# Side-chain preferences of a minibinder against Cas4

The target is the bacterial CRISPR-associated protein Cas4, a nuclease involved in acquiring new spacers. Its site comprises a helical face and the neighbouring loops, which a 66-residue minibinder meets mainly through its second and third helices. Every structure and binding outcome described here comes from prediction, and none has been measured.

Target sequence: MEQFNLPVSMLRQHCFCPRIPFFQLMRGIQPVGPMWLQQGLNHHVREEMLAKRRKLSRFGISPQSFRFFEDIKLYNDSLGLHGICDGAIFTENEVIPLEFKLSEVSPPMGARLQLAAYAMLLEYQEKIKISRGFVLYGQKGHTLKVIVDIKLRAEVLTVANLIREACKKAIVPHTAATESQCAQC

Starting binder: GPETREEFFERLRERAEERYGDNPWVVSSVRYLIDYEYLDDEDDDPDPEELEEIMEEFFEVVDRAR

Co-folded model of the target and the binder:
Amino acid sequence: MEQFNLPVSMLRQHCFCPRIPFFQLMRGIQPVGPMWLQQGLNHHVREEMLAKRRKLSRFGISPQSFRFFEDIKLYNDSLGLHGICDGAIFTENEVIPLEFKLSEVSPPMGARLQLAAYAMLLEYQEKIKISRGFVLYGQKGHTLKVIVDIKLRAEVLTVANLIREACKKAIVPHTAATESQCAQC
Amino acid sequence: GPETREEFFERLRERAEERYGDNPWVVSSVRYLIDYEYLDDEDDDPDPEELEEIMEEFFEVVDRAR
């Protein structure tokens, strides 16, 4: 089981190109190119993006009543996932995972899977049900609300198990991605 | 008669263990989804028909990948 405990980032990488997680797990090949450049925004940038909190207040999150934590290390063997969540807001009765992106363009589909996986991991750690998360993107306070419902949770697990099955069979995953996308593998 | 919520969840668990018992990640995934839906006390959750559709899709994808 430990052999296939996957970093959450692999779920997003799978959505981009299924070959990236396969080669990382089977060949030890580290991904190169822009995907690594989008990770690990520093806390100053995150604090600035969170300072646009007026967008979050319409979702019932009072700026005076929440605590913000960054770089939350998460691991769970039952889910078979681990990673470092960019941040989370803790209110009196809610834990809300956050992801931060500099791009002014709406985040791609893999970002929803990544955020949902962090929500699932946080639930085990904090022992509280998490119903939603947010992707804060751009410098103008753009916000994508992600509802962490049963469908999205199942999708996280489906993708994780696809990655594990491909590695068990040692078969290079089939992809519809262009050769340009897969060349970044 | 009609299948109770508990009977539906047990059927899914048995299917997962019977077909995927040599893959603990698949079994634990099914158990997670059942536990999430079964232990959720909210009345406005997805109905058993929606969860069954989700689980059938999950099984189809995993079966194809095996």

Each design makes paired replacements in the running best, initially the starting binder, and is compared with it. Replacements always refer to the binder.

## The helical face and the pocket beside Phe4

The first design combines Leu33Ile and Val61Asp. Leu33 rests on the target's Arg153, Ala154 and Leu157, and Val61 on its Thr158 and Leu162. Following these replacements, the binder is predicted to bind far less tightly, and no reliable pose emerges. A charge beside Leu162 or a β-branched residue within helix 2 could be responsible.

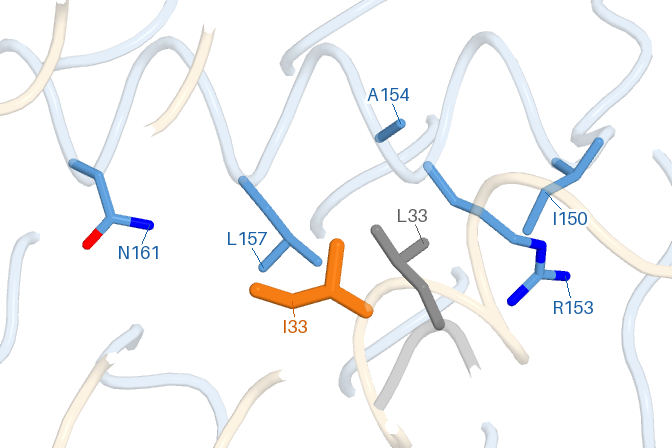
Leu33Ile, overlaid on the earlier pose, near Arg153, Ala154 and Leu157, with the old side chain gray, the new one orange and target residues blue. In every panel, a dashed line is a polar contact in that particular model; the text follows the consensus of the predictions, so the two can differ.

Phe8Leu changes a residue without lasting target contact, while Trp25Phe changes one lying against the target's Phe4, Asp77, Leu79, Gly80 and Arg164. Introduced together, they are a predicted improvement for binding, and this design becomes the running best. Phe25 retains Phe4, Gly80 and Arg164, and the binder's Tyr32 gains a hydrogen bond to the target's Glu123. The smaller ring may seat helix 2 better, although Leu8 could contribute indirectly.

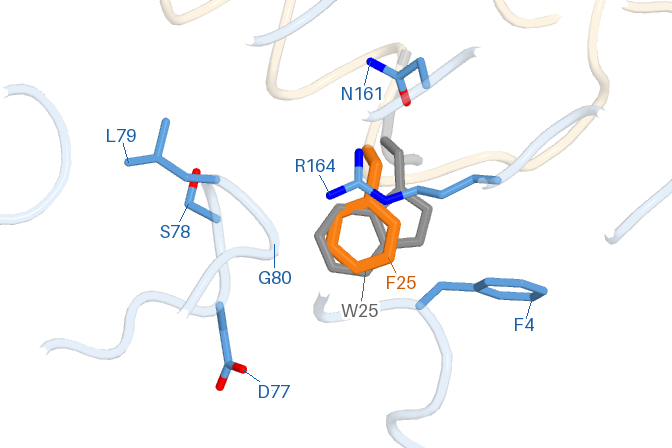
Trp25Phe among the target's Phe4, Gly80 and Arg164.

Ser29Asn and Leu33Asp alter the middle of helix 2, where Ser29 touches the target's Leu157 and hydrogen-bonds to its Asn161, and Leu33 covers Ala154 and Leu157. The variant is predicted to show much weaker binding than the running best. Its placement is uncertain, plausibly because a carboxylate is costly to bury against nonpolar groups.

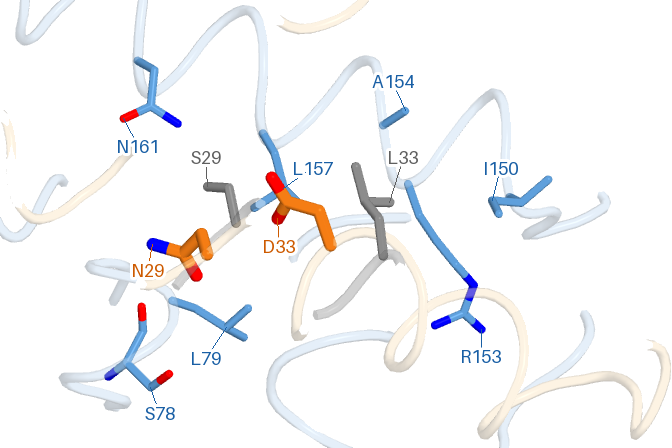
Leu33Asp and Ser29Asn, overlaid on the earlier pose, near the target's Ala154, Leu157 and Asn161.

Glu37Asp and Ile54Leu both affect residues touching the target's Ile150, with Ile54 also reaching Lys151. Carrying them, the binder forms a predicted interaction far weaker than that of the running best. Asp37 loses steady contact, Leu54 trades Lys151 for Ala154, and the Tyr32 bond to Glu123 disappears. Packing around Ile150 seems sensitive to side-chain shape.

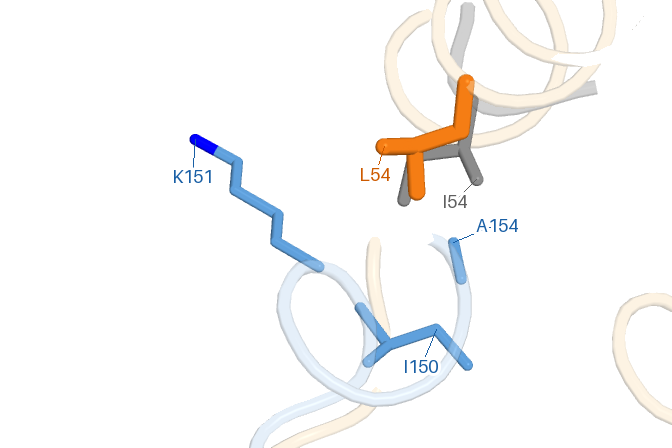
Ile54Leu beside the target's Ile150, Lys151 and Ala154.

Phe25Leu removes the ring from the target's Phe4 pocket, and Leu51Ala shortens a residue that grazes its Ile150. In this variant, the modelled hold on the target is weaker. The binder adopts another pose, with Leu25 on the target's Leu157, Thr158 and Asn161 and Ala51 making no lasting contact. The ring may therefore help fix the binder's orientation.

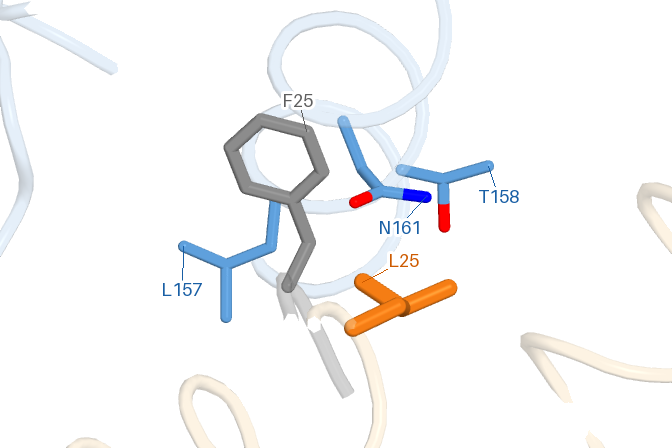
Phe25Leu, with the old binder overlaid on the new pose, near the target's Leu157, Thr158 and Asn161.

Phe25Ser removes the same ring, while Val61Trp enlarges the residue facing the target's Thr158 and Leu162. The pair leaves the predicted hold much looser. Ser25 hydrogen-bonds to the target's Gln3, Asn161 and Arg164, and Trp61 lies on Glu155 and Thr158. However, the binder's Ser28 and Tyr32 lose their bonds to Ser78 and Glu123, and Phe58 leaves Thr158. The new polar contacts apparently cannot offset the disturbed packing.

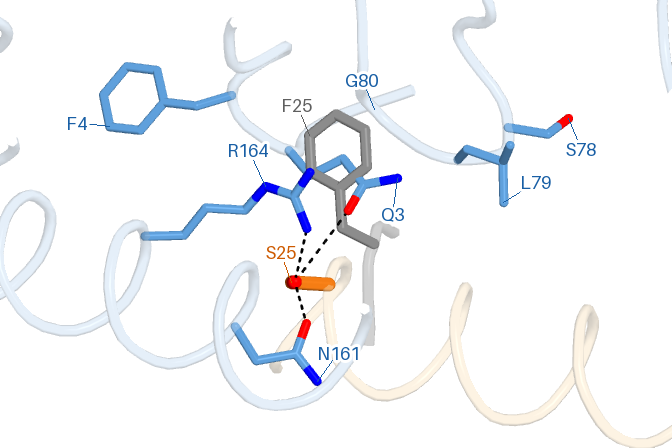
Phe25Ser near the target's Gln3, Asn161 and Arg164.

Phe25Pro and Ser29Thr change both the pocket residue and the partner of the target's Asn161. Following them, the binder is expected to bind far less tightly, and it cannot be placed with confidence. Proline offers no aromatic surface, and threonine's extra methyl group may crowd the interface.

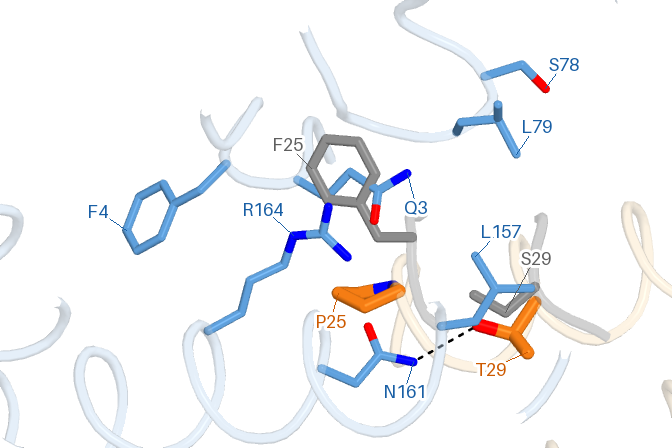
Phe25Pro and Ser29Thr near the target's Phe4, Leu157 and Asn161.

## Contacts around Leu157 and Ser78

Phe58Leu and Val61Gln lie on helix 3, where Phe58 covers the target's Leu157 and Thr158, and Val61 its Thr158 and Leu162. Together they are a large predicted setback for binding, with no dependable pose. A smaller side chain at 58 and a longer, polar one at 61 may both fit this surface poorly.

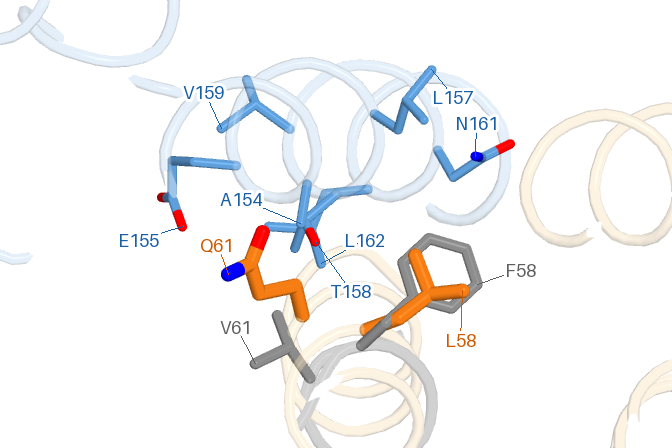
Phe58Leu and Val61Gln, overlaid on the earlier pose, facing the target's Leu157, Thr158 and Leu162.

Leu33Gln replaces the leucine on the target's Ala154 and Leu157, and Asp41Glu lengthens a loop residue that brushes its Lys129. This variant is expected to bind far more weakly, and its pose is unresolved. Isoleucine, aspartate and glutamine at 33 all accompany large losses, suggesting that leucine's shape matters as well as its hydrophobicity, though none is tested alone.

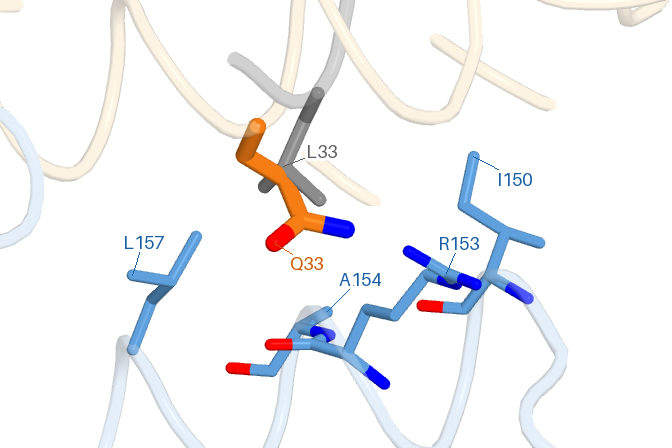
Leu33Gln, overlaid on the earlier pose, near the target's Ala154 and Leu157.

Phe25Val again alters the pocket residue, and Ser28Asp replaces a serine hydrogen-bonded to the backbone of the target's Ser78. Carrying both, the binder has a much weaker computed interaction. Val25 only skims the pocket, Asp28 touches Ser78 without the bond, and the binder's Glu37 leaves Ile150. Valine is probably too short to substitute for the ring.

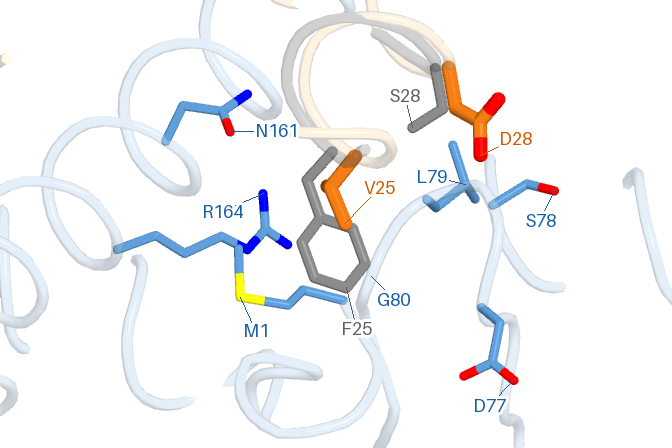
Phe25Val and Ser28Asp near the target's Ser78, Leu79 and Arg164.

Ser28Asn and Ser29Ala replace the serines bonded to the target's Ser78 and Asn161, respectively. In this variant, the predicted hold is weaker. Asn28 keeps its backbone bond and adds packing on Ser78, whereas Ala29 stays on Leu157 but cannot bond to Asn161. The missing hydroxyl is the likelier cause.

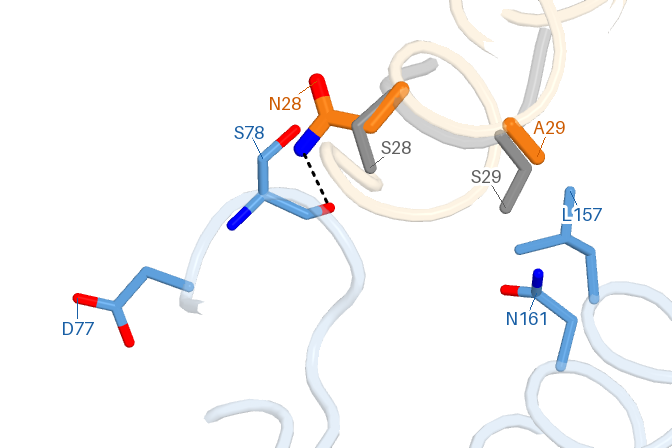
Ser29Ala and Ser28Asn near the target's Ser78, Leu157 and Asn161.

## The Lys129 edge and its neighbours

Ser29Ile also removes that hydroxyl, while Tyr36Glu replaces a tyrosine that lies on the target's Lys129, Ile150 and Arg153 and hydrogen-bonds to the arginine. They leave the modelled hold far looser, without a trustworthy pose. Glutamate suits the nearby positive charges in principle, but probably cannot reproduce the ring's packing, and isoleucine may be too bulky at 29.

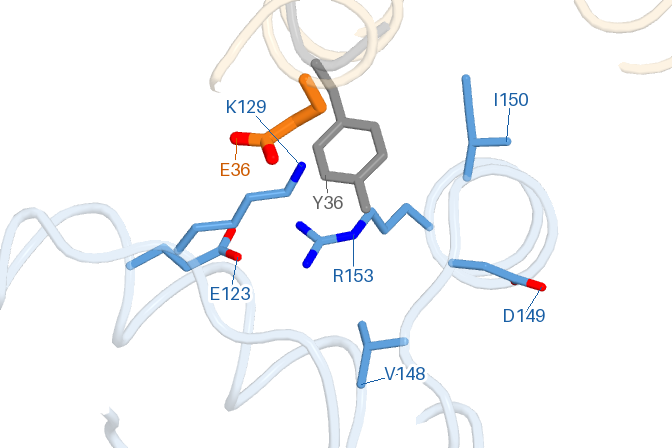
Tyr36Glu, overlaid on the earlier pose, near the target's Lys129, Ile150 and Arg153.

Leu39Ser changes a residue with no persistent target contact, and Val61Ala trims the one on the target's Thr158 and Leu162. Following these replacements, the binder is predicted to bind more tightly, and both are carried forward. Ser39 hydrogen-bonds to the target's Lys129, while Ala61 only grazes its former partners. The new bond may help, as may a closer approach of helix 3, consistent with the losses accompanying aspartate, glutamine and tryptophan at 61.

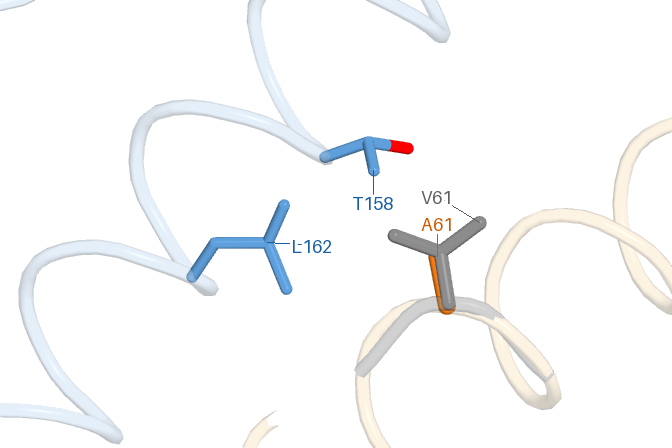
Val61Ala opposite the target's Thr158 and Leu162.

Ser28Asn returns at the contact with the target's Ser78, now with Asp40Leu, in a loop residue that by this stage has no steady partner. The pair is a predicted improvement for binding and becomes the running best. Asn28 again bonds to and packs against Ser78, and Leu40 brushes the target's Lys129, which Ser39 now bonds through its backbone. The binder's Val26 and Leu33 gain Asn161 and Arg153, while Tyr32 and Glu37 lose Tyr124 and Ile150. A small reseating of helix 2 may underlie the gain.

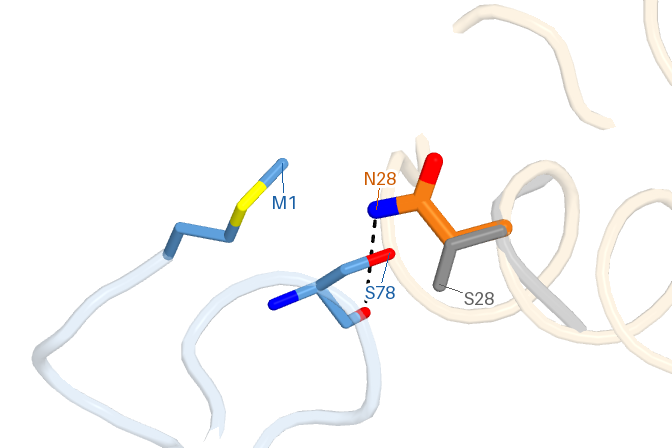
Ser28Asn near the target's Ser78 and Met1.

Ser29Ala, at the bond to the target's Asn161, is next paired with Ile54Val, at the contact with its Ile150 and Lys151. This variant is predicted to show weaker binding than the running best. Ala29 lacks the bond, Val54 no longer reaches Lys151, and the binder's Asp44 loses its salt bridge to Lys129. Added packing on Tyr124 and Ile150 apparently does not compensate.

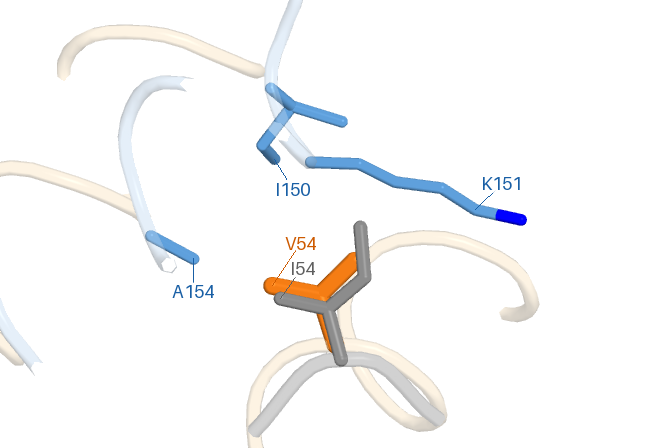
Ile54Val beside the target's Ile150 and Lys151.

Arg5Ser changes a helix 1 residue without stable target contact, and Asp44Glu lengthens the partner of the target's Lys129. Carrying these, the binder forms a predicted interaction that roughly matches the running best, which is retained. Ser5 stays clear and Glu44 preserves the salt bridge, suggesting that either acid can serve.

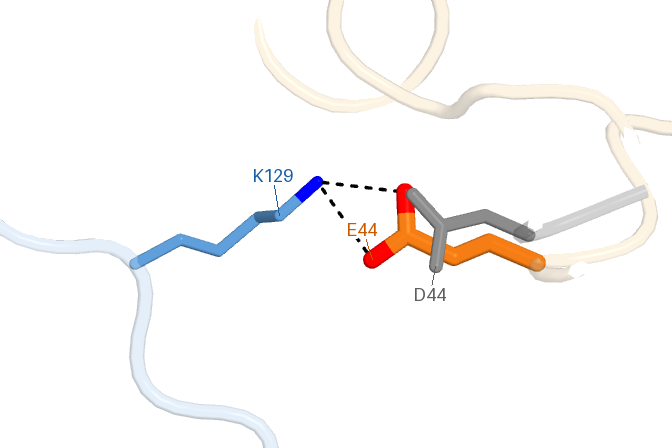
Asp44Glu facing the target's Lys129.

## The flanks of the helical face

Asn28Gln extends the residue bonded to the target's Ser78, and Val62Ile enlarges one that just reaches its Asn161. In this variant, the computed hold is essentially unchanged, so neither is kept. Gln28 packs on Ser78 without the hydrogen bond, and Ile62 settles against Asn161. These effects may cancel, or both may be small.

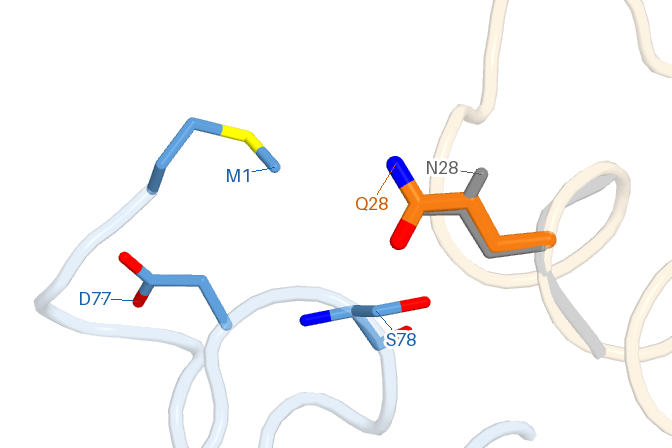
Asn28Gln near the target's Asp77 and Ser78.

Tyr36His and Phe58Met replace rings that cover, respectively, the target's Ile150 and Arg153 and its Leu157 and Thr158. They leave the predicted hold much looser. His36 packs on and bonds to Arg153 but loses Ile150, Met58 keeps only Thr158, and the Asp44 salt bridge disappears. Reduced cover of the nonpolar surface is a likely reason.

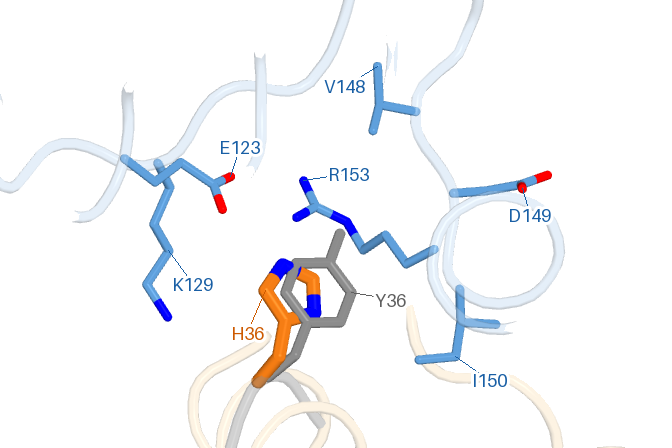
Tyr36His near the target's Ile150 and Arg153.

## What the target favors

The best design overall carries Phe8Leu, Trp25Phe, Ser28Asn, Leu39Ser, Asp40Leu and Val61Ala. Its modelled interface is confident, and it is predicted to bind far better than the starting binder.

Final binder: GPETREELFERLRERAEERYGDNPFVVNSVRYLIDYEYSLDEDDDPDPEELEEIMEEFFEAVDRAR

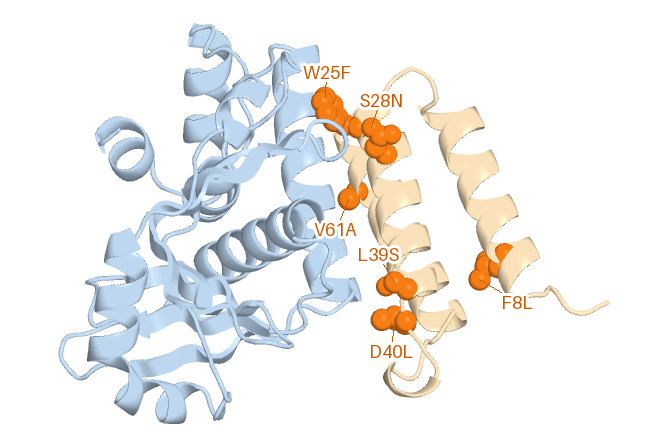
The final complex, with the target pale blue, the binder pale orange and the side chains that differ from the start as orange spheres.

Because the replacements come in pairs, individual preferences remain inferences. The predictions favor phenylalanine at binder position 25, in the pocket lined by the target's Phe4, Leu79, Gly80 and Arg164. Along the helical face from Ile150 to Thr158, they favor the binder's Leu33, Tyr36, Ile54 and Phe58. Tyr32, never varied, packs centrally and bonds to the target's Glu123 and Arg153. Position 29 suits serine, which is small and bonds to the target's Asn161, and position 61 suits alanine.

The edges appear more permissive, accepting asparagine or glutamine at 28 against the target's Ser78, and serine at 39 and either acid at 44 near its Lys129. The predictions argue against nonaromatic residues at 25, smaller side chains at 36 and 58, polar ones at 33, and bulky or charged ones at 61. Even conservative exchanges at 29, 33 and 54 accompany weaker predicted binding.